The target is an AA1-like domain-containing protein from Helotiales.

Target sequence: MRLLQLILALGLAMLSQAKMSTDFETHAVGVFEIKDFLVFNVVSTETRDPTTRLNNRTISFVFADPNANTTIKCEDGWTKSATADNTPFSYIYCGAGPNSNGFSSFRFKTYENPGKFDLQLTHSFSDPTHYPPPYNYVQYFAPASFELECSKSRNSARCTLGGPVRAAINQITN

Starting minibinder: MKVIDLPVPDDIDLSELIRRVFKAIEEDPDYQGGPFNFVILAKGAPPEPDFSRPPEPGVVVYVDRLKDEPQ

This is the structural model for those sequences.
């Protein structure tokens, strides 16, 4: 028996031993890939009221969906103070990627601090190969939890991710 | 809203998964032969509300990917 065939047989046996993930990851759909994550928080004071603290927050990352062969940069900026919180808990549009007939979006599910939050990611696209018309316009959803590495100073925090994150798709809608 | 539970092999590919989902929807006694909206969910995953559009009546299909034979 060839070594490659033995390795494949052992891999298949390992895959059959326990319940797999409760998502579509394996052979049905690919996972979302997120990289180049950067989150800032910069604290300032308002010019007319120096006792008022204002958090200026940004997020950026690269969002790839291998199911549609798309890659797009997602980004947003917002403010938070004692009296107003503009954290985007509703979807933010990232735009359509090159050579894509769809769109990518994200939102916060939770936001604890610049280094710890949950996102919901989504990508809509047309796939008539797998979804017969008129059902070919589909939307994929994946949750992801993040704990970033943060570098802090007196009035700022800069948080990054050491490597790419895979967000497993668990919902498909049309 | 109709809910369908759909056990499938763990190694199912996307084309076969979608074929089985559509077959299950179209064979359901409540199907009236018109267009439908679907939500396909991995079993055990909470549904994600789509806040970018209003909720609509449709079919929810819970997909249970089983290793080996179903019990």
């Amino acid at each position: 028996m060839r070594l490659l065939q033995l390795i494949l047989a052992l891999g298949l046996a390992m895959l059959s031993q326990a319940k797999m993930s409760t998502d579509f990851e394996t052979h049905a759909v690919g996972v979302f890939e997120i990289k180049d994550f950067l989150v800032f928080n910069v604290v300032s004071t308002e010019t007319r009221d120096p006792t008022t603290r204002l958090n200026n927050r940004t997020i950026s990352f690269v969002f790839a969906d291998p199911n549609a062969n798309t890659t797009i940069k997602c980004e947003d900026g917002w403010t938070k103070s004692a009296t107003a919180d503009n954290t985007p808990f509703s979807y933010i549009y990232c735009g359509a990627g090159p050579n894509s007939n769809g769109f990518s979006s994200f939102r916060f599910k939770t936001y604890e601090n610049p280094g710890k939050f949950d996102l919901q990611l989504t990508h809509s696209f047309s796939d008539p190969t797998h979804y017969p018309p008129p059902y070919n316009y589909v939307q994929y959803f994946a949750p992801a939890s993040f704990e970033l590495e943060c570098s802090k100073s007196r009035n700022s925090a800069r948080c990054t991710l050491g490597g790419p994150v895979r967000a497993a798709i668990n919902q498909i809608t049309n | 809203m109709k809910v369908i539970d759909l056990p499938v092999p763990d190694d199912i590919d996307l084309s076969e998964l979608i074929r089985r989902v559509f077959k299950a929807i179209e064979e359901d006694p409540d199907y009236q032969g018109g267009p439908f909206n679907f939500v396909i969910l991995a079993k055990g995953a909470p549904p994600e509300p789509d806040f970018s559009r209003p909720p609509e009546p449709g079919v929810v299909v819970y997909v249970d990917r089983l290793k080996d034979e179903p019990q």

The structures and binding outcomes here are all predictions, with no experimental measurements behind them.

## Variant 1: F38R

Problem: Which is predicted to bind more strongly, the starting design or its F38R variant?

Solution: The starting design, by far, so it remains the parent. On the binder's second strand, F38 rests against target Y131, Y135, T173 and N174, and its backbone hydrogen-bonds to N174. With arginine, no reliable complex emerges. A charged side chain is probably a poor substitute for a hydrophobic ring among those tyrosines.

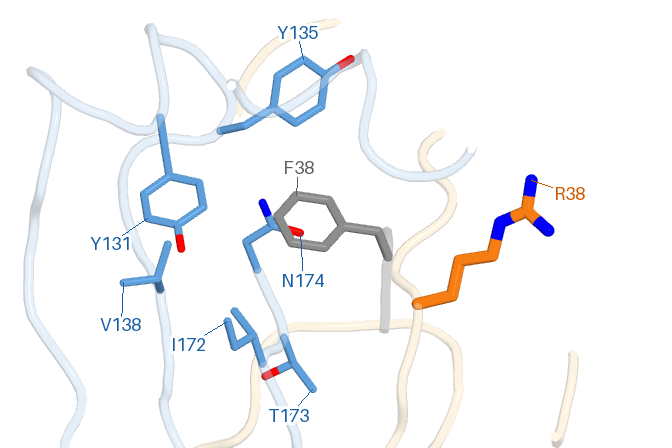
F38R near target Y131, Y135 and N174, with the old side chain gray, the new one orange and target residues blue. Each close-up shows one of several predicted models, with close polar atoms joined by dashes; the text goes by what most predictions agree on, which may be fewer bonds.

## Variant 2: S15R, F38M, I40M, E48I

Problem: S15R, F38M, I40M and E48I together: keep or toss?

Solution: Toss; predicted binding worsens sharply, and the binder's placement becomes uncertain. Binder S15 only grazes the target, but the other positions are well engaged. Methionines replace the F38 ring and the branched I40, which lies against target F24 and I172. Isoleucine cannot reproduce loop residue E48's salt bridge to target R107 or hydrogen bond to Y91. Any of these losses could contribute.

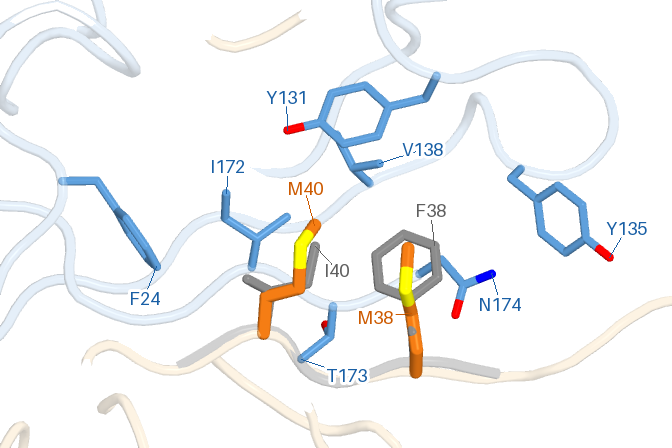
F38M and I40M overlaid on the parent's pose, near target F24, Y131, Y135 and I172.

## Variant 3: D11E, I40L, A42K, R65Y

Problem: Would dropping the combination D11E, I40L, A42K and R65Y mean missing a better binder?

Solution: No, drop it; predicted binding declines steeply. Binder positions 40 and 42 keep their backbone hydrogen bonds to target I172 and N170, but both lose contact with F24. On the third strand, R65Y gives up hydrogen bonds to target D23 and T26, while D11E is peripheral. The pose shifts, and binder F38 leaves target Y135. Backbone pairing alone seems insufficient.

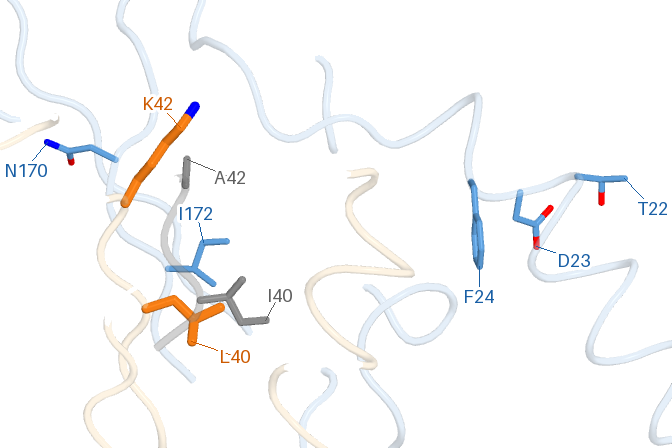
A42K and I40L beside target D23, F24, N170 and I172.

## Variant 4: D13N, F22D, E48A, R65K

Problem: How does predicted affinity change with D13N, F22D, E48A and R65K?

Solution: It falls a long way, leaving no dependable pose. F22D puts a charge where the binder's helix meets target P132 and Y135. E48A removes the acid that pairs with target R107, and R65K alters the side chain bonded to target D23 and T26. Binder D13 has only marginal contact. The blame cannot be assigned to one mutation.

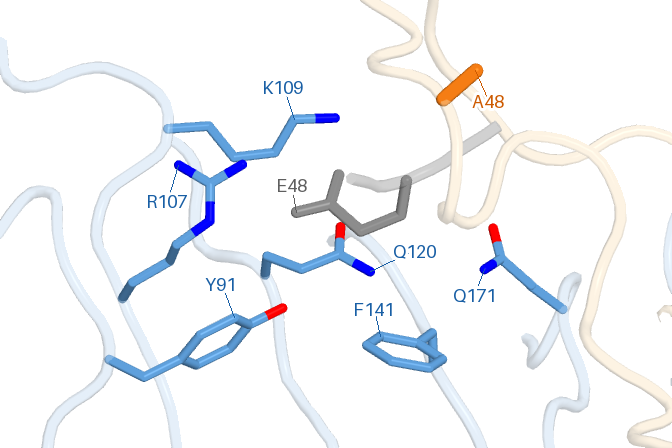
E48A overlaid on the parent's pose, near target Y91, R107, Q120 and F141.

## Variant 5: I18N

Problem: Does I18N disrupt the binder's association with the target?

Solution: Yes, the modelled association weakens. Helix residue I18 leans on target Y131. Asparagine still touches that ring and adds a hydrogen bond to the backbone of target H130, while binder F38 loses contact with target T173. The new bond probably does not repay the cost of putting a polar amide in a hydrophobic patch.

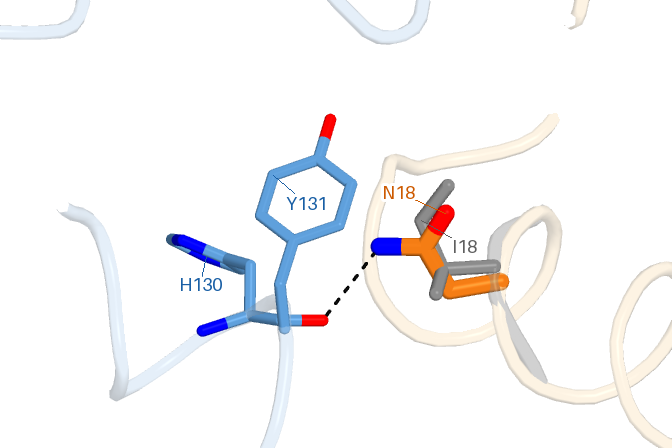
I18N beside target H130 and Y131, with the parent overlaid on the new pose.

## Variant 6: I12Q, A45G, E48L, R65K

Problem: Which binds more strongly, the parent or a variant with I12Q, A45G, E48L and R65K?

Solution: The parent is predicted to be stronger. Binder position 12 stays marginal, and A45G loses its packing against target N170. Neither L48 nor K65 holds the target steadily, so the polar links to target Y91, R107, D23 and T26 disappear as the pose shifts. Those losses are a plausible cause, though their individual effects are unresolved.

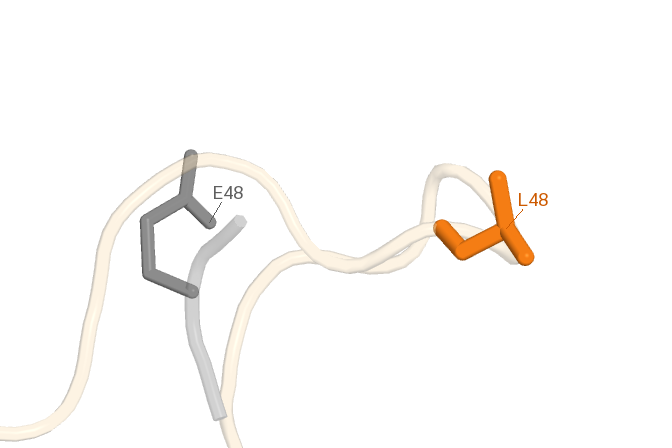
E48L with the parent overlaid on the new pose and no target residue close enough to draw.

## Variant 7: D13S, S15T, P35L, V61I

Problem: D13S, S15T, P35L and V61I: keep or toss, binding-wise?

Solution: Keep; predicted binding improves, and this becomes the parent. Loop residue P35 only brushes target Y135, whereas leucine settles against target P134. Binder positions 13 and 15 remain marginal, and 61 has no stable contact.

The pose shifts: binder F36 gains a backbone hydrogen bond to target Y135, E48 bonds to target Q120, and F51 meets target F141. Some contacts go, including binder L14 with target Y131. The leucine's hydrophobic contact may help, but the gain belongs to the set.

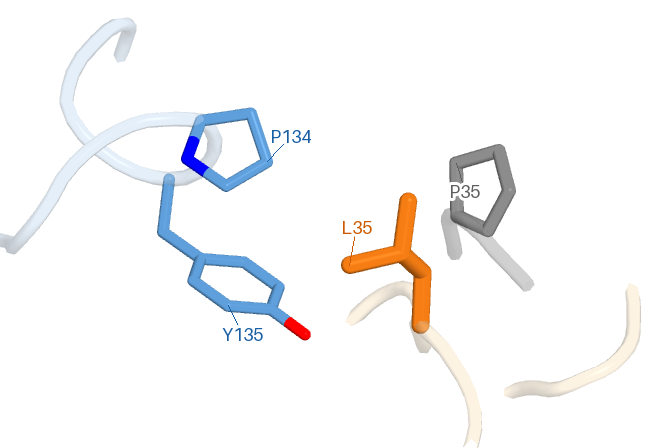
P35L beside target P134 and Y135.

## Variant 8: D64I

Problem: Would dropping D64I mean missing a better binder?

Solution: Yes, keep it; it is predicted to bind better and becomes the parent. Neither side chain at this third-strand position steadily touches the target, so direct contacts do not explain the gain.

The pose moves again. Binder L14 regains target Y131, and D50 picks up target Q120 and F141 as binder E48 and F51 release them. Binder L35 loosens from target P134. The benefit may be indirect, through how the binder sits.

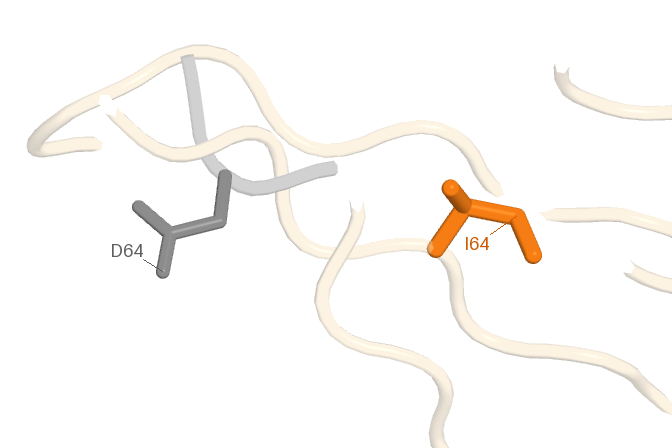
D64I with the parent overlaid on the new pose and no target residue near enough to show.

## Variant 9: I18V, L35M, I40W, D50L

Problem: What happens to predicted affinity with I18V, L35M, I40W and D50L?

Solution: It falls heavily, and the binder has no trustworthy placement. In this parent, D50 makes the salt bridge to target R107 and hydrogen-bonds to Y91 and Q120, which a leucine side chain cannot do. I40W may crowd the strand pairing at target I172, and I18V trims the group against target Y131. Binder L35 is only lightly engaged. Several changes could share responsibility.

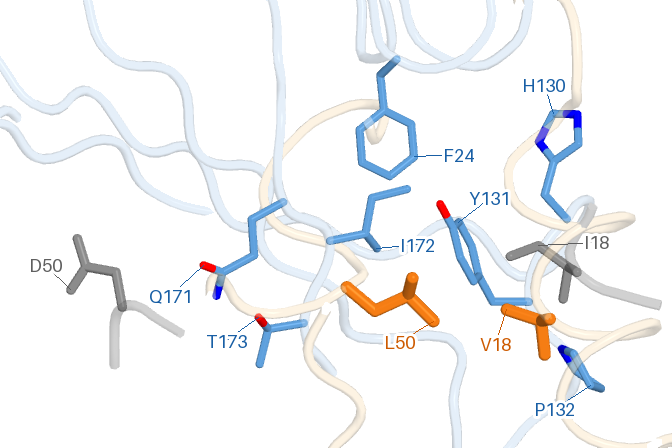
D50L and I18V overlaid on the parent's pose, with target H130, Y131, Q171 and I172.

## Variant 10: D10N, L14E, F38L, L66G

Problem: Do D10N, L14E, F38L and L66G disrupt association?

Solution: Yes, predicted association suffers badly, with no convincing complex. L14E brings a charge to the helix's contact with target V29, H130 and Y131, and F38L removes the ring beside target Y131 and Y135. Binder D10 and L66 have little or no contact, although glycine could destabilize the third strand. These possible causes cannot be separated here.

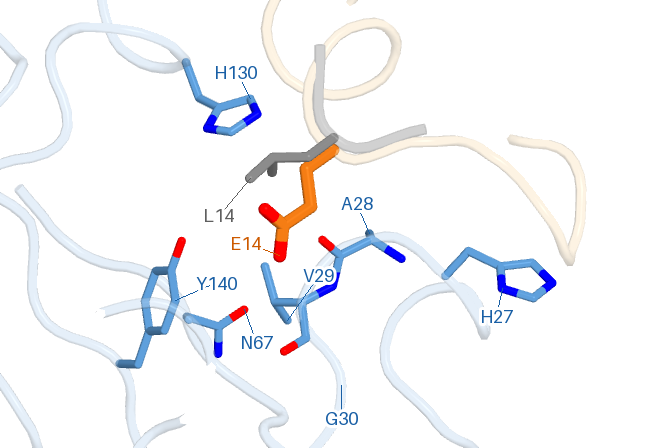
L14E overlaid on the parent's pose, near target A28, V29, H130 and Y140.

## Variant 11: V39A

Problem: How does V39A rank against the parent?

Solution: They look equivalent in predicted binding, and the parent stays. Strand residue V39 lies against target Q171, while alanine only skims target I172 and T173. Binder F38 recovers its contact with target T173. The valine side chain appears dispensable, even in the middle of the paired strand.

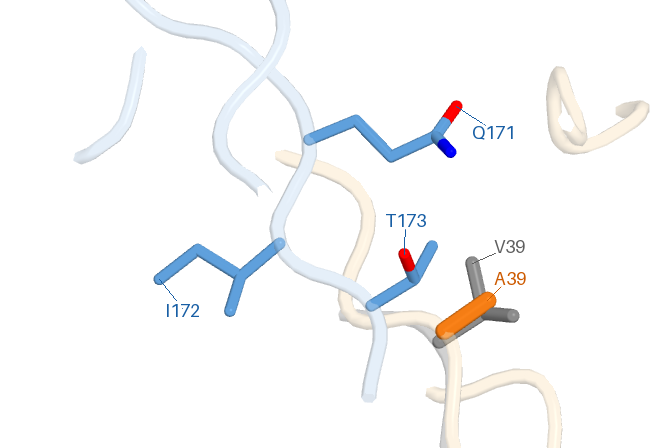
V39A beside target Q171, I172 and T173.

## Variant 12: I12R

Problem: I12R: keep or toss?

Solution: Either; predicted binding is essentially unaffected, and the mutation is not carried forward. Loop residue I12 grazes target H27 and A28. The variant gains a backbone hydrogen bond to H27, and binder L17 meets target F24. This edge position probably leaves room for a charge to stay in water, but the added contacts bring no clear benefit.

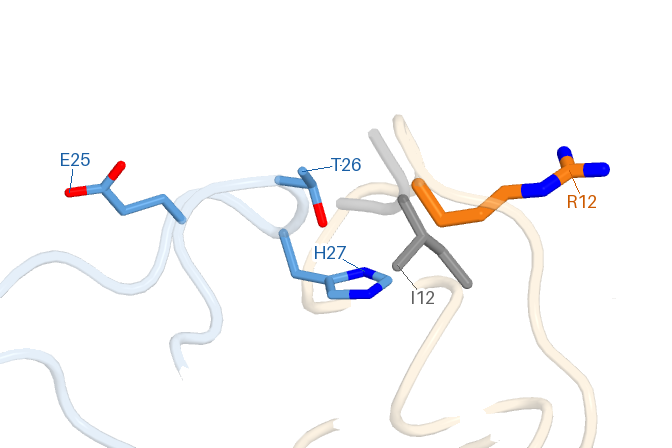
I12R near target E25, T26 and H27.

## Variant 13: I12A, L14Q, F38W, K43M

Problem: Would skipping the variant with I12A, L14Q, F38W and K43M cost us a better binder?

Solution: No; predicted binding is far weaker, and the pose is unresolved. Binder I12 and K43 have little or no target contact, so suspicion falls on the other mutations, without isolating either. L14Q puts an amide against target V29 and Y131. F38W stays aromatic but may be too bulky beside target Y131 and Y135.

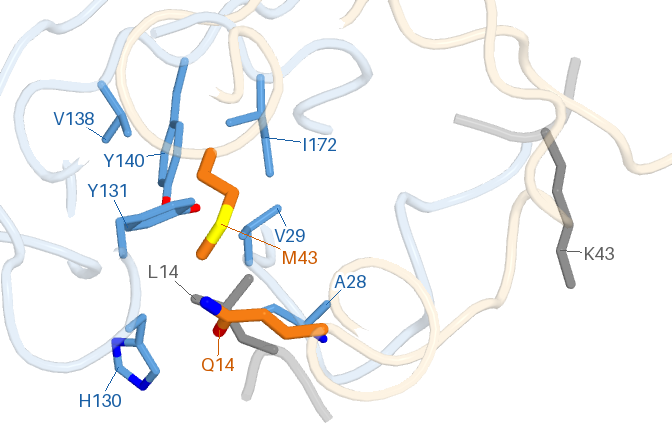
L14Q and K43M overlaid on the parent's pose, with target V29, H130, Y131 and Y140.

## Variant 14: A42V

Problem: What does A42V do to predicted affinity?

Solution: Predicted affinity holds steady, so the parent is retained. Just past the second strand, both residues touch target N170 and pair with its backbone. Valine loses alanine's contact with target F24 at no evident cost. The backbone bond may matter more here than the choice between small side chains.

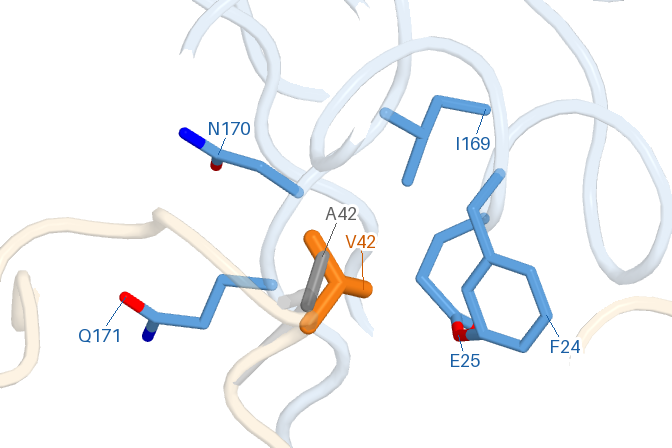
A42V near target F24, N170 and Q171.

## Variant 15: L14Y

Problem: Does L14Y disrupt association with the target?

Solution: No, modelled association is about the same, and the parent keeps leucine. Tyrosine preserves the packing against target V29, H130 and Y131, reaches I172, and hydrogen-bonds to Y131 and Y140. Binder A42 also gains contact with target D23. There seems to be room for a ring, though the new bonds may only offset the cost of taking its hydroxyl out of water.

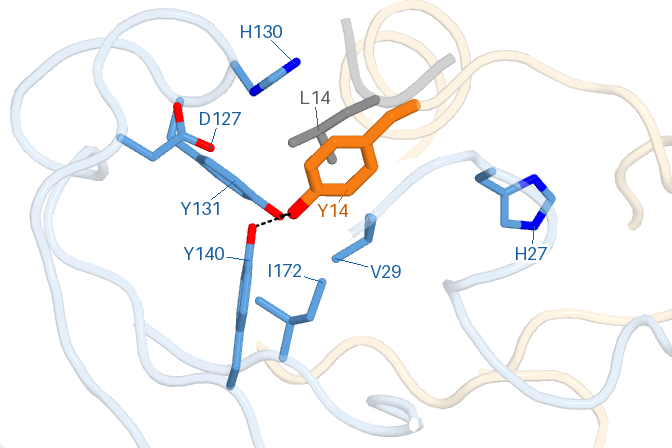
L14Y among target V29, H130, Y131, Y140 and I172.

## Variant 16: F38R

Problem: On the current parent, which is stronger: F38R or the unchanged design?

Solution: The parent, by a wide predicted margin. Binder F38 still nestles against target Y131 and Y135 and bonds through its backbone to N174. As in variant 1, arginine leaves no credible pose, suggesting that the need for a hydrophobic group here survives the shifts in binding geometry.

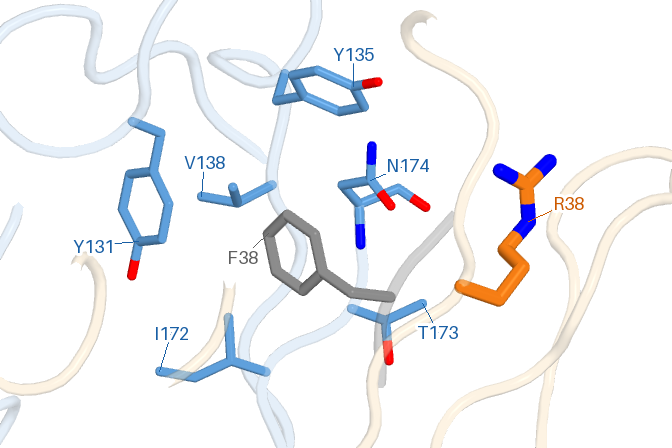
F38R overlaid on the parent's pose, near target Y131, Y135 and N174.

## What the target wants

The best design is variant 8, carrying D13S, S15T, P35L, V61I and D64I. It is predicted to bind far better than the start, with a confidently modelled interface.

Final sequence: MKVIDLPVPDDISLTELIRRVFKAIEEDPDYQGGLFNFVILAKGAPPEPDFSRPPEPGVVIYVIRLKDEPQ

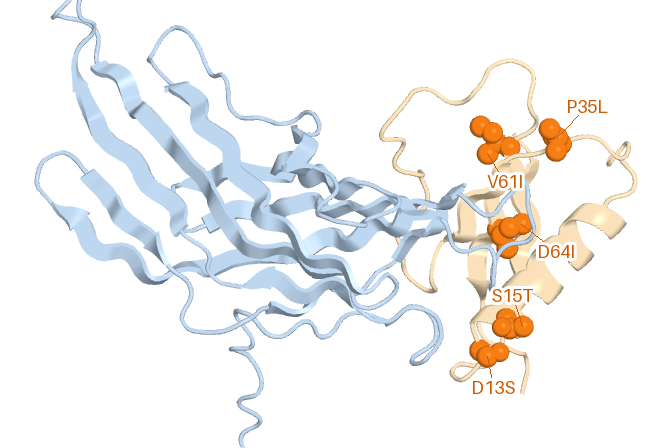
The final complex, with the target pale blue, the binder pale orange and side chains that differ from the start as orange spheres.

The predictions favor a binder whose backbone at positions 38, 40 and 42 pairs with target N174, I172 and N170. Phenylalanine at 38 is the best-supported side-chain choice. Isoleucine is the safe option at 40, although its replacements appear only alongside other mutations. Alanine and valine both serve at 39 and 42.

On the binder's helix, they favor hydrophobic groups facing target V29 and the H130 to Y135 loop: leucine or tyrosine at 14, isoleucine at 18 and probably phenylalanine at 22, with loop residue F36 also against target Y135. An acidic loop residue near target R107 and Y91 looks useful too, supplied first by binder E48 and finally by D50.

They argue against arginine at 38 and asparagine at 18 and, less directly, against acids at 14 or 22, great bulk at 40 and losing the loop's acid. Extra hydrogen bonds do not guarantee better predicted binding. The gains here come from mutations at or beyond the edge of the interface that leave its central side chains in place.